Scientist: A tyrosine on a strand of the target lies between an acidic loop and a helix with exposed hydrophobic side chains. That is our site on a HicB-like antitoxin domain protein, and the binder is a nanobody.

The target sequence is: MRKKKISYKNRQLPVLIEKDEDGFYVVECPLFSGCYTQGKTLDEALKNIHEVIEICLKERENQKELKEYHPQELSFHTINLPDKLYA

The starting nanobody is: QVQLVESGGGLAKPGGSLRLSCVATGTIFLIMLGGWYRQAPGKDRELVAEIFSSGNTNYADSVKGRFTISRDDAKNAVYLQMSDLKSEDTAVYYCNIYAYLRGRRPRLLHEYWGQGTRVTVSS

Modelled complex:
Amino acid sequence: MRKKKISYKNRQLPVLIEKDEDGFYVVECPLFSGCYTQGKTLDEALKNIHEVIEICLKERENQKELKEYHPQELSFHTINLPDKLYA
Amino acid sequence: QVQLVESGGGLAKPGGSLRLSCVATGTIFLIMLGGWYRQAPGKDRELVAEIFSSGNTNYADSVKGRFTISRDDAKNAVYLQMSDLKSEDTAVYYCNIYAYLRGRRPRLLHEYWGQGTRVTVSS
């Protein structure tokens, strides 16, 4: 083993998952800038994003963000764009 | 395929300086995290310094104030400027890079290691 893994006990972090046009699962953690990955299956993508989150948490600013992260609600919404801007 | 080309190691006197270079070849879109690790004989590999795409850095306590990590994204390179070298800095130094590549899986993060470059500090 070339380096130790960092453990962050008992925390739940939000991830956004999309299946793209090529069939890959694209995952991001919106709490940290540049925290994204992909996988061929949902399970692979979730395993991969866990590793990327650990790497992001090596940065002190992200550790601070996690410490202050206490949302009262998490929800997902879509927003319609006007036809005139795309037509 | 990505390969890391390490250079700049060798023999130095105590108090001297060396500059390690790690240049990644291949279809790199973005180096997310670059760093240097070292391993002395009979010891575990340890982090020396790392630099994020944000420009933020981490250093081992033993090298703070003496070593400086930097990056050049145009060259896909990570550098370690080592100053005020001590005998305790003698080790094999390994470049470590986490990167996103151009191609079919552009959001998959890949890890790469260099082959190692020896640094010897002796009086």
């Amino acid at each position: 083993m070339r380096k130790k893994k960092i453990s962050y006990k008992n925390r739940q972090l939000p991830v956004l998952i999309e299946k793209d046009e090529d069939g890959f699962y694209v995952v991001e953690c919106p709490l940290f800038s540049g925290c994204y990955t992909q996988g061929k299956t949902l399970d692979e993508a979730l395993k991969n994003i866990h590793e990327v989150i650990e790497i992001c948490l090596k940065e002190r600013e992200n550790q601070k963000e996690l410490k202050e992260y206490h949302p009262q609600e998490l929800s997902f919404h879509t927003i319609n764009l006007p036809d005139k801007l795309y037509a | 395929q990505v390969q890391l080309v390490e250079s700049g190691g060798g023999l130095a006197k105590p108090g001297g300086s060396l500059r390690l270079s790690c240049v990644a070849t291949g279809t790199i879109f973005l180096i997310m995290l670059g760093g240097w690790y070292r391993q002395a004989p009979g010891k575990d590999r340890e982090l020396v310094a790392e630099i994020f795409s944000s420009g933020n850095t981490n250093y081992a306590d033993s090298v703070k104030g003496r070593f400086t990590i930097s990056r050049d994204d145009a060259k896909n390179a990570v550098y370690l400027q080592m100053s005020d070298l001590k005998s305790e800095d003698t080790a094999v130094y390994y470049c470590n890079i986490y990167a996103y590549l151009r191609g079919r899986r552009p959001r998959l993060l890949h890890e790469y290691w260099g082959q190692g470059t020896r640094v010897t500090v002796s009086s």

Colleague: Every structure and effect we discuss is computed, not measured. Numbering runs sequentially along each chain, with no antibody scheme. Your tyrosine is target Y36, and the binder's CDR3 loop lies along it and its neighbours T37 and Q38. CDR1 and CDR2 meet the target around the helix, at I55, K58 and E59. Each round is compared with the best design so far, the reference.

Scientist: What does the binder substitution L33I do in CDR1?

Colleague: It ranks lower. The leucine rests against target I55 and K58, while the variant cannot be placed reliably. Branching nearer the backbone may fit poorly in this design, but there are no new contacts to check that against.

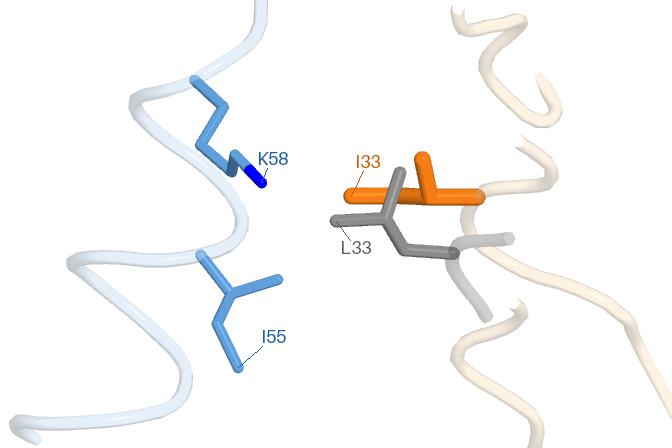
L33I beside target I55 and K58, with the old side chain gray, the new one orange and target residues blue. Dashes in these pictures mark polar contacts in a single prediction; the discussion ignores those that don't recur across predictions.

Scientist: And M32F+R107T+L108N, across CDR1 and CDR3?

Colleague: That is predicted to bind worse. Originally, binder M32 touches target I55, binder R107 lies across target V26 and Y36 to Q38, and binder L108 only grazes the surface. The variant has no dependable binding arrangement, and no single substitution can be blamed.

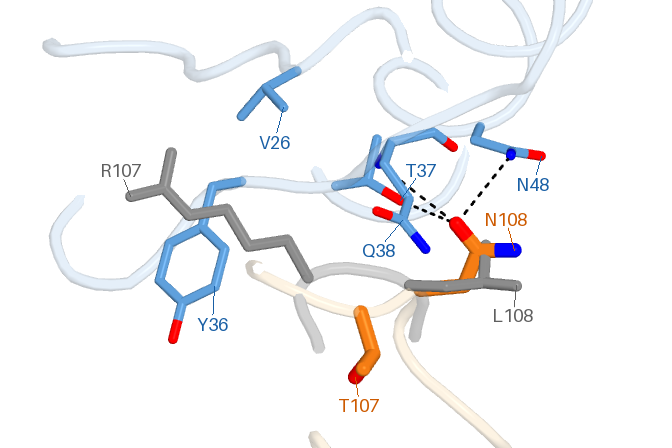
R107T and L108N with target V26, Y36, T37, Q38 and N48.

Scientist: What about R107K alone?

Colleague: Predicted affinity is higher, making this the reference. Lysine covers the same target residues and keeps the backbone hydrogen bond with Q38, though not with T37. Binder R105 gains a salt bridge to target E44, while binder R104 leaves target F24. The charge is unchanged, so the smaller tip may suit the strand.

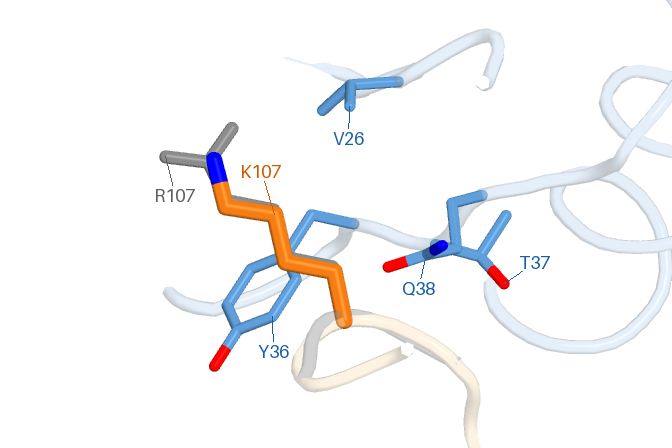
R107K against target V26, Y36, T37 and Q38.

Scientist: How does L109I fare, further along CDR3?

Colleague: The predicted effect is negative. Both side chains contact target V52, and isoleucine adds a backbone hydrogen bond with target T37. Binder R105 also trades target E44 for D20. These contacts don't explain the decline.

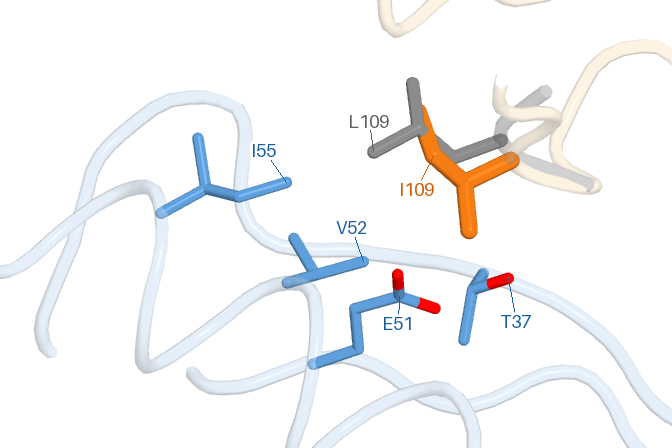
L109I among target T37, E51, V52 and I55.

Scientist: What happens with K107T?

Colleague: It is expected to be a weaker binder. Threonine still touches target V26 and Y36 and hydrogen bonds to Q38, but no longer nestles against T37 and Q38. A short polar side chain may cover this strand less well.

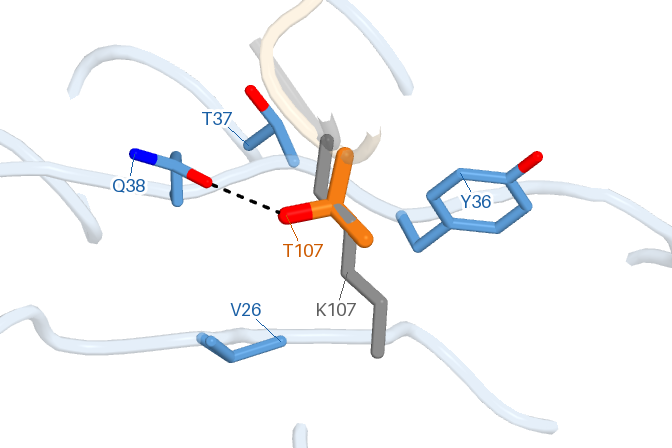
K107T beside target V26, Y36, T37 and Q38.

Scientist: And L30N+L33I+Y100R, in CDR1 and CDR3?

Colleague: This ranks higher, and all three carry forward. Binder R100 keeps the tyrosine's packing and hydrogen bond with target Y36, and also reaches the backbone of target G34. Binder position 30 has no lasting contact either way, I33 only skims the helix, and binder L109 replaces M32 against target I55. Arginine's reach and hydrogen bond donors plausibly help, but it isn't tested alone. Notice that L33I, unfavorable by itself, is tolerated in this company.

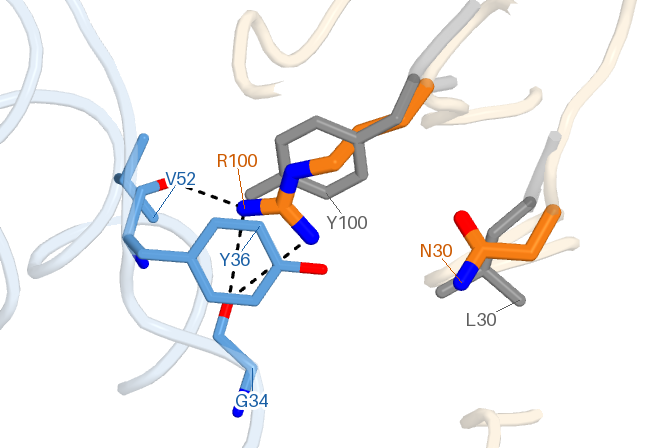
Y100R and L30N with target G34, Y36 and V52.

Scientist: R104E reverses a charge in CDR3. What follows?

Colleague: It is predicted to bind better and becomes the reference. Either residue merely brushes target Q38, so direct contacts offer no explanation. One possibility is that a less positive loop sits more comfortably near target K40.

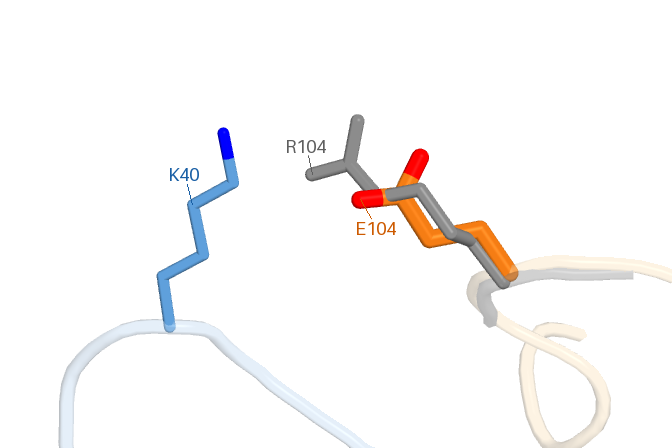
R104E near target K40.

Scientist: What about N56Y+R105M+K107T, in CDR2 and CDR3?

Colleague: Predicted affinity is far lower. In the reference, binder N56 hydrogen bonds to target E59, binder R105 pairs with target E44, and binder K107 lines the strand. The variant has no trustworthy placement. Methionine cannot form a salt bridge and K107T is unfavorable alone, but their shares of the loss are unknown.

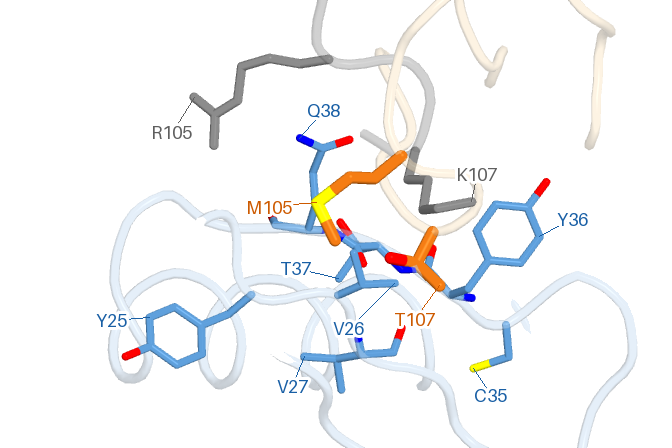
K107T and R105M laid onto the earlier design's pose, near target V26, Y36, T37 and Q38.

Scientist: And F52W+K107L+L109A, in the same loops?

Colleague: It ranks far lower. Binder F52 normally leans on target K58 and E59, binder K107 on the strand, and binder L109 on target V52 and I55. Where the variant sits is uncertain. Tryptophan might crowd its neighbours, or alanine leave the hydrophobic patch uncovered, but none of the three is isolated.

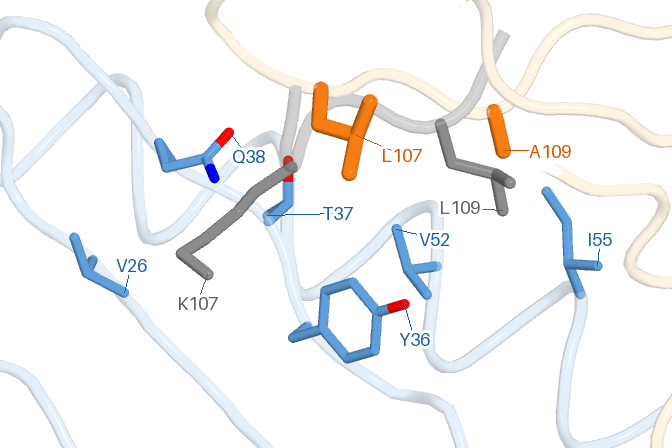
K107L and L109A with target V26, Y36, T37, Q38, V52 and I55.

Scientist: How does N56S+K107I do?

Colleague: It is expected to be a stronger binder, and both substitutions enter the reference. Binder S56 keeps the hydrogen bond to target E59 with less packing. Binder I107 concentrates its packing at target Q38 and makes backbone hydrogen bonds with T37 and Q38, pairing main chain to main chain with the latter. Binder R105 gains salt bridges to target D20 and D22 and escapes the like charge of K40. Isoleucine favors extended backbones and may help strand pairing, though serine could contribute to the gain too.

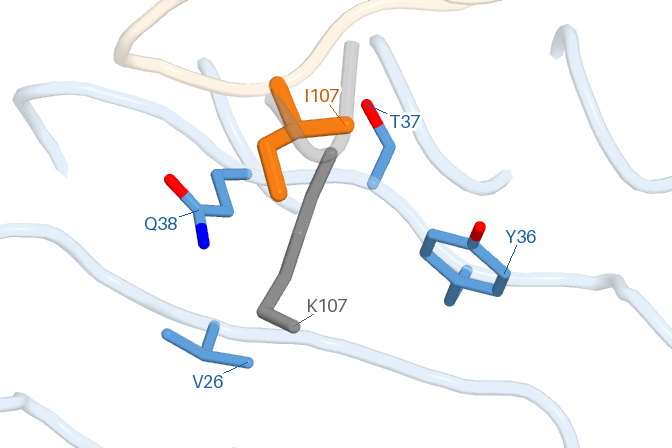
K107I alongside target V26, Y36, T37 and Q38.

Scientist: What does M32F do by itself in CDR1?

Colleague: The predicted effect is strongly negative. Methionine contacts target C56, and phenylalanine adds target G34. Meanwhile, binder P106 loses its contacts with target F24, Q38 and G39. I infer that the rigid ring shifts how CDR3 sits, costing more than it adds locally.

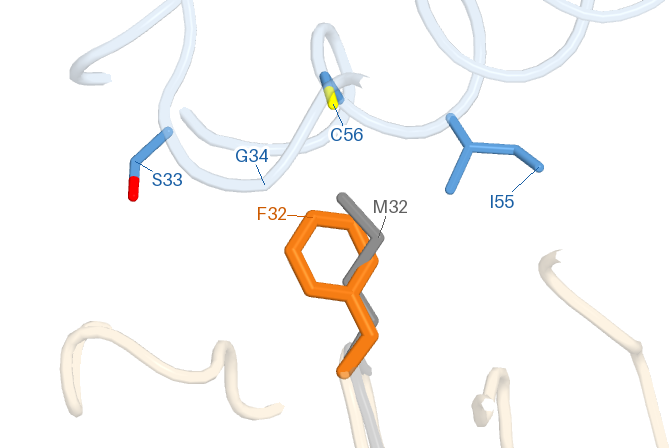
M32F among target S33, G34, I55 and C56.

Scientist: And S53A in CDR2?

Colleague: It ranks about the same, so the reference stays. Neither side chain has a persistent target contact. The salt bridge from binder E50 to target K58 disappears without evident cost.

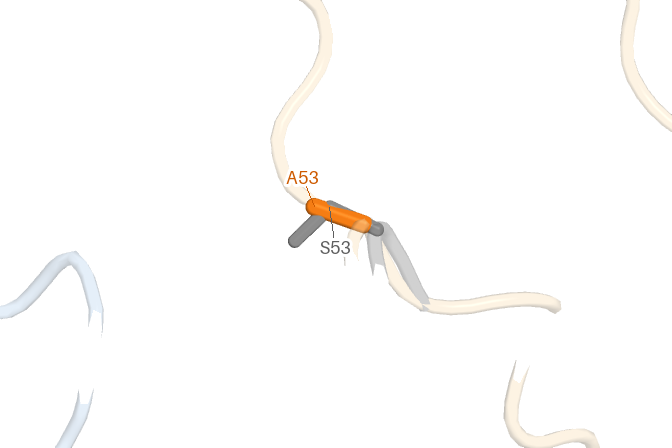
S53A, with no target residue close enough to draw.

Scientist: What about F29S+S53A+S56N, across CDR1 and CDR2?

Colleague: Predicted affinity is essentially unchanged, and none is kept. Binder position 29 gives up a faint touch on target Y36, and position 53 stays out of contact. Binder N56 hydrogen bonds to target E59 as serine does, with extra packing, so either small polar residue seems adequate.

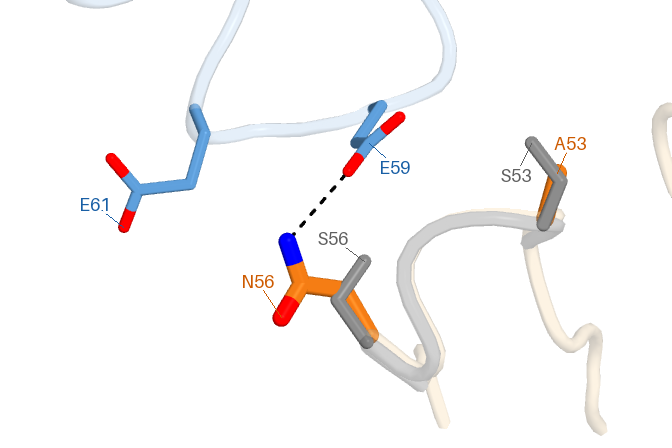
S56N and S53A with target E59 and E61.

Scientist: How does R100L+I107R fare in CDR3?

Colleague: It is predicted to bind much worse. Both reference residues hold the target's G34 to Q38 stretch, and no reliable complex emerges without them. Leucine's side chain cannot donate hydrogen bonds to the backbone of target G34 and Y36, a plausible cost, although I107R may share the blame.

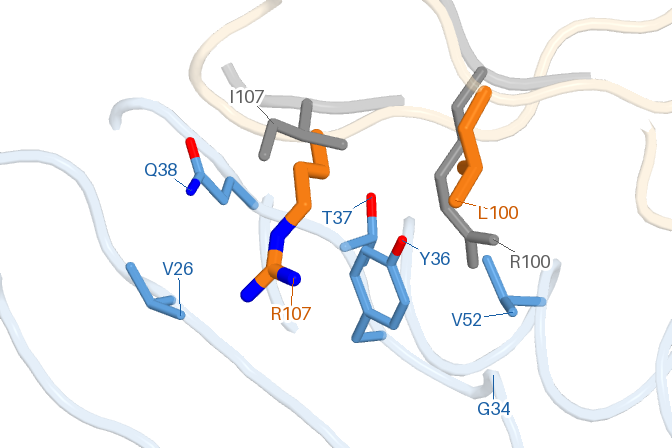
I107R and R100L laid onto the earlier design's pose, near target G34, Y36, T37 and Q38.

Scientist: What happens with I107Y?

Colleague: It ranks lower. Tyrosine retains the backbone hydrogen bonds with target T37 and Q38 and the packing against Q38, so the contacts leave this unexplained. The larger ring finds no additional partner.

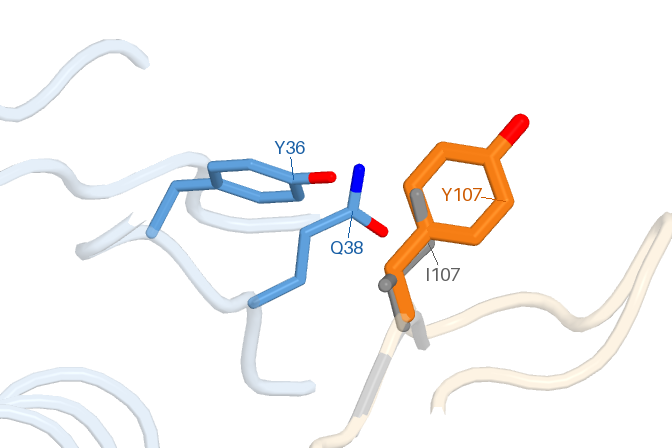
I107Y beside target Y36 and Q38.

Scientist: And M32F+L101M, in CDR1 and CDR3?

Colleague: That is expected to be a much weaker binder. Binder position 101 makes no regular contact in either form. Binder F32 again reaches target G34 as well as C56, while binder P106 leaves target F24 and Q38, and binder N58 loses its bond to the backbone of target K58. This resembles M32F alone.

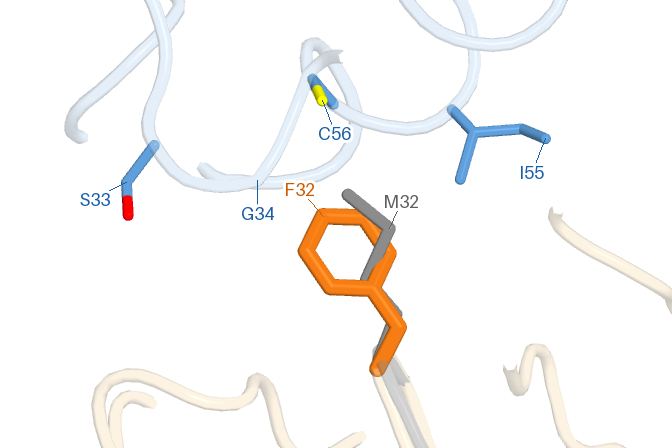
M32F with target S33, G34, I55 and C56.

Scientist: What about S53A+L101M?

Colleague: The predicted effect is neutral, and the reference stands. Neither position engages the target before or after. Binder M32 loses target C56, and binder E50 and N58 lose target K58, while binder N30 gains a hydrogen bond to target Y36. L101M appears tolerated, which points to phenylalanine as the previous round's problem.

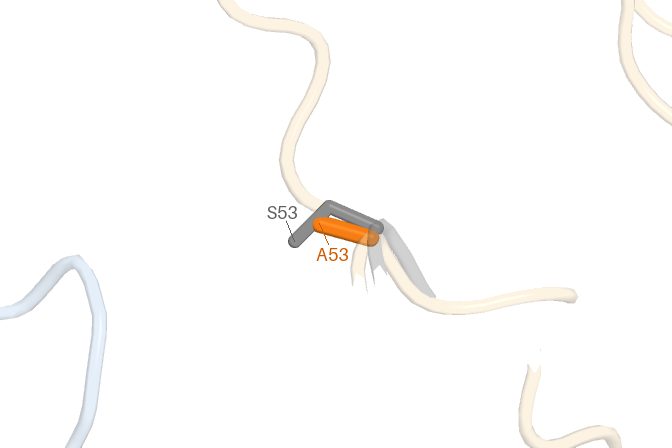
S53A, with no target residue within drawing distance.

Scientist: How does M32F+S56N+L101M do?

Colleague: Predicted affinity is far lower. Binder N56 preserves the bond to target E59, and binder M101 stays unengaged. With binder F32 against target G34 and C56, binder P106 again loses target F24 and Q38, and binder N58 its bond to target K58. The ring is again the likely cause.

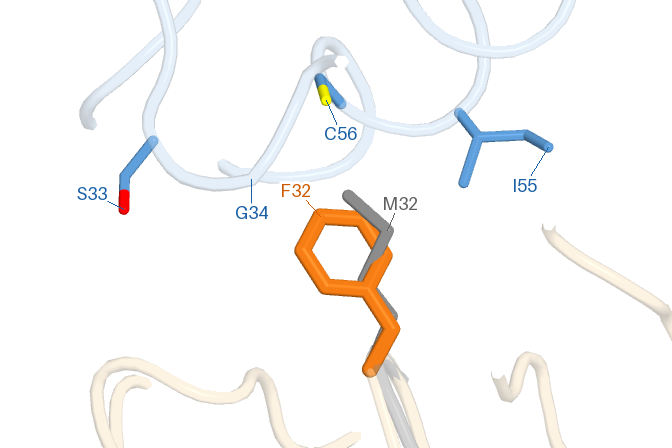
M32F near target S33, G34, I55 and C56.

Scientist: And M32L+I107R?

Colleague: It is predicted to bind worse. Binder L32 only grazes target G34 and C56, where methionine sits against C56. Binder R107 spreads over target V26 and Y36 to Q38, but loses the backbone bond with T37 and the main-chain pairing with Q38. Either substitution could be responsible.

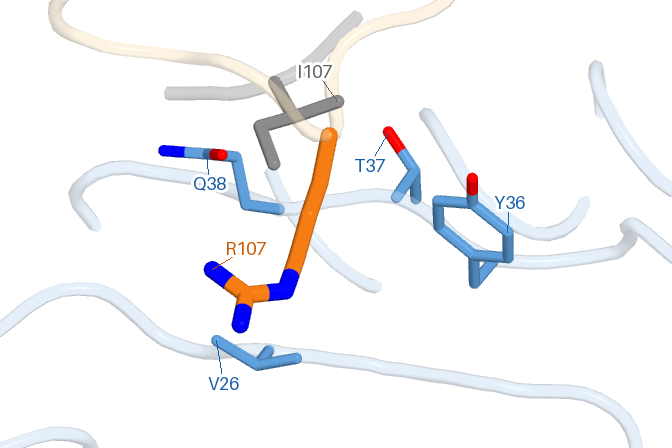
I107R against target V26, Y36, T37 and Q38.

Scientist: Which design comes out best overall?

Colleague: The reference set by the N56S+K107I round, which ranks far higher than the start and has a confidently predicted interface. Relative to the start, it carries L30N+L33I+N56S+Y100R+R104E+R107I.

Its sequence is: QVQLVESGGGLAKPGGSLRLSCVATGTIFNIMIGGWYRQAPGKDRELVAEIFSSGSTNYADSVKGRFTISRDDAKNAVYLQMSDLKSEDTAVYYCNIYARLRGERPILLHEYWGQGTRVTVSS

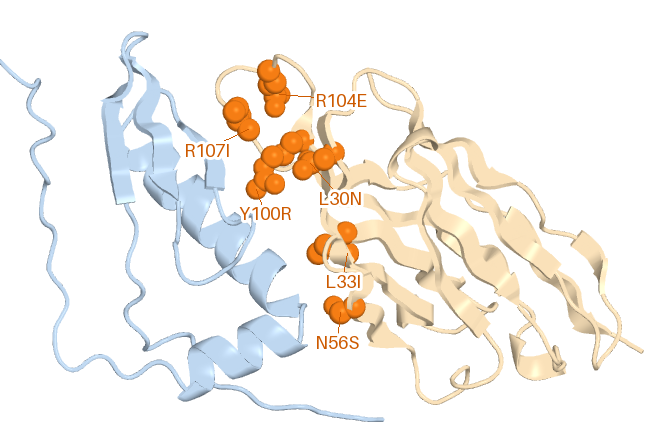
The whole final complex, with the target pale blue, the binder pale orange and side chains that differ from the start as orange spheres.

Scientist: So what does this target want from a binder?

Colleague: The predictions favor a CDR3 that hydrogen bonds along the target strand, with a long donor such as R100 reaching the backbone of target G34 and Y36, and a compact, branched hydrophobe such as I107 beside target Q38. Binder R105 supplies positive charge for target D20 and D22, binder P106 sits against target F24, and glutamate is preferred over arginine at binder position 104.

Around the helix, they favor binder L109 over target V52 and I55, and flexible binder M32 near target C56. The binder's aromatic F52 and Y98 flank target K58, while its small polar residues at 54 and 56 hydrogen bond to target E59.

The clearest thing to avoid in the binder is phenylalanine at 32, followed by threonine or tyrosine at 107 and isoleucine at 109. Combinations that strip out R100, R105 or L109 also rank far lower, though they don't isolate those residues. Extra contacts alone don't ensure higher predicted affinity, and keeping CDR3 seated along the strand appears to matter more.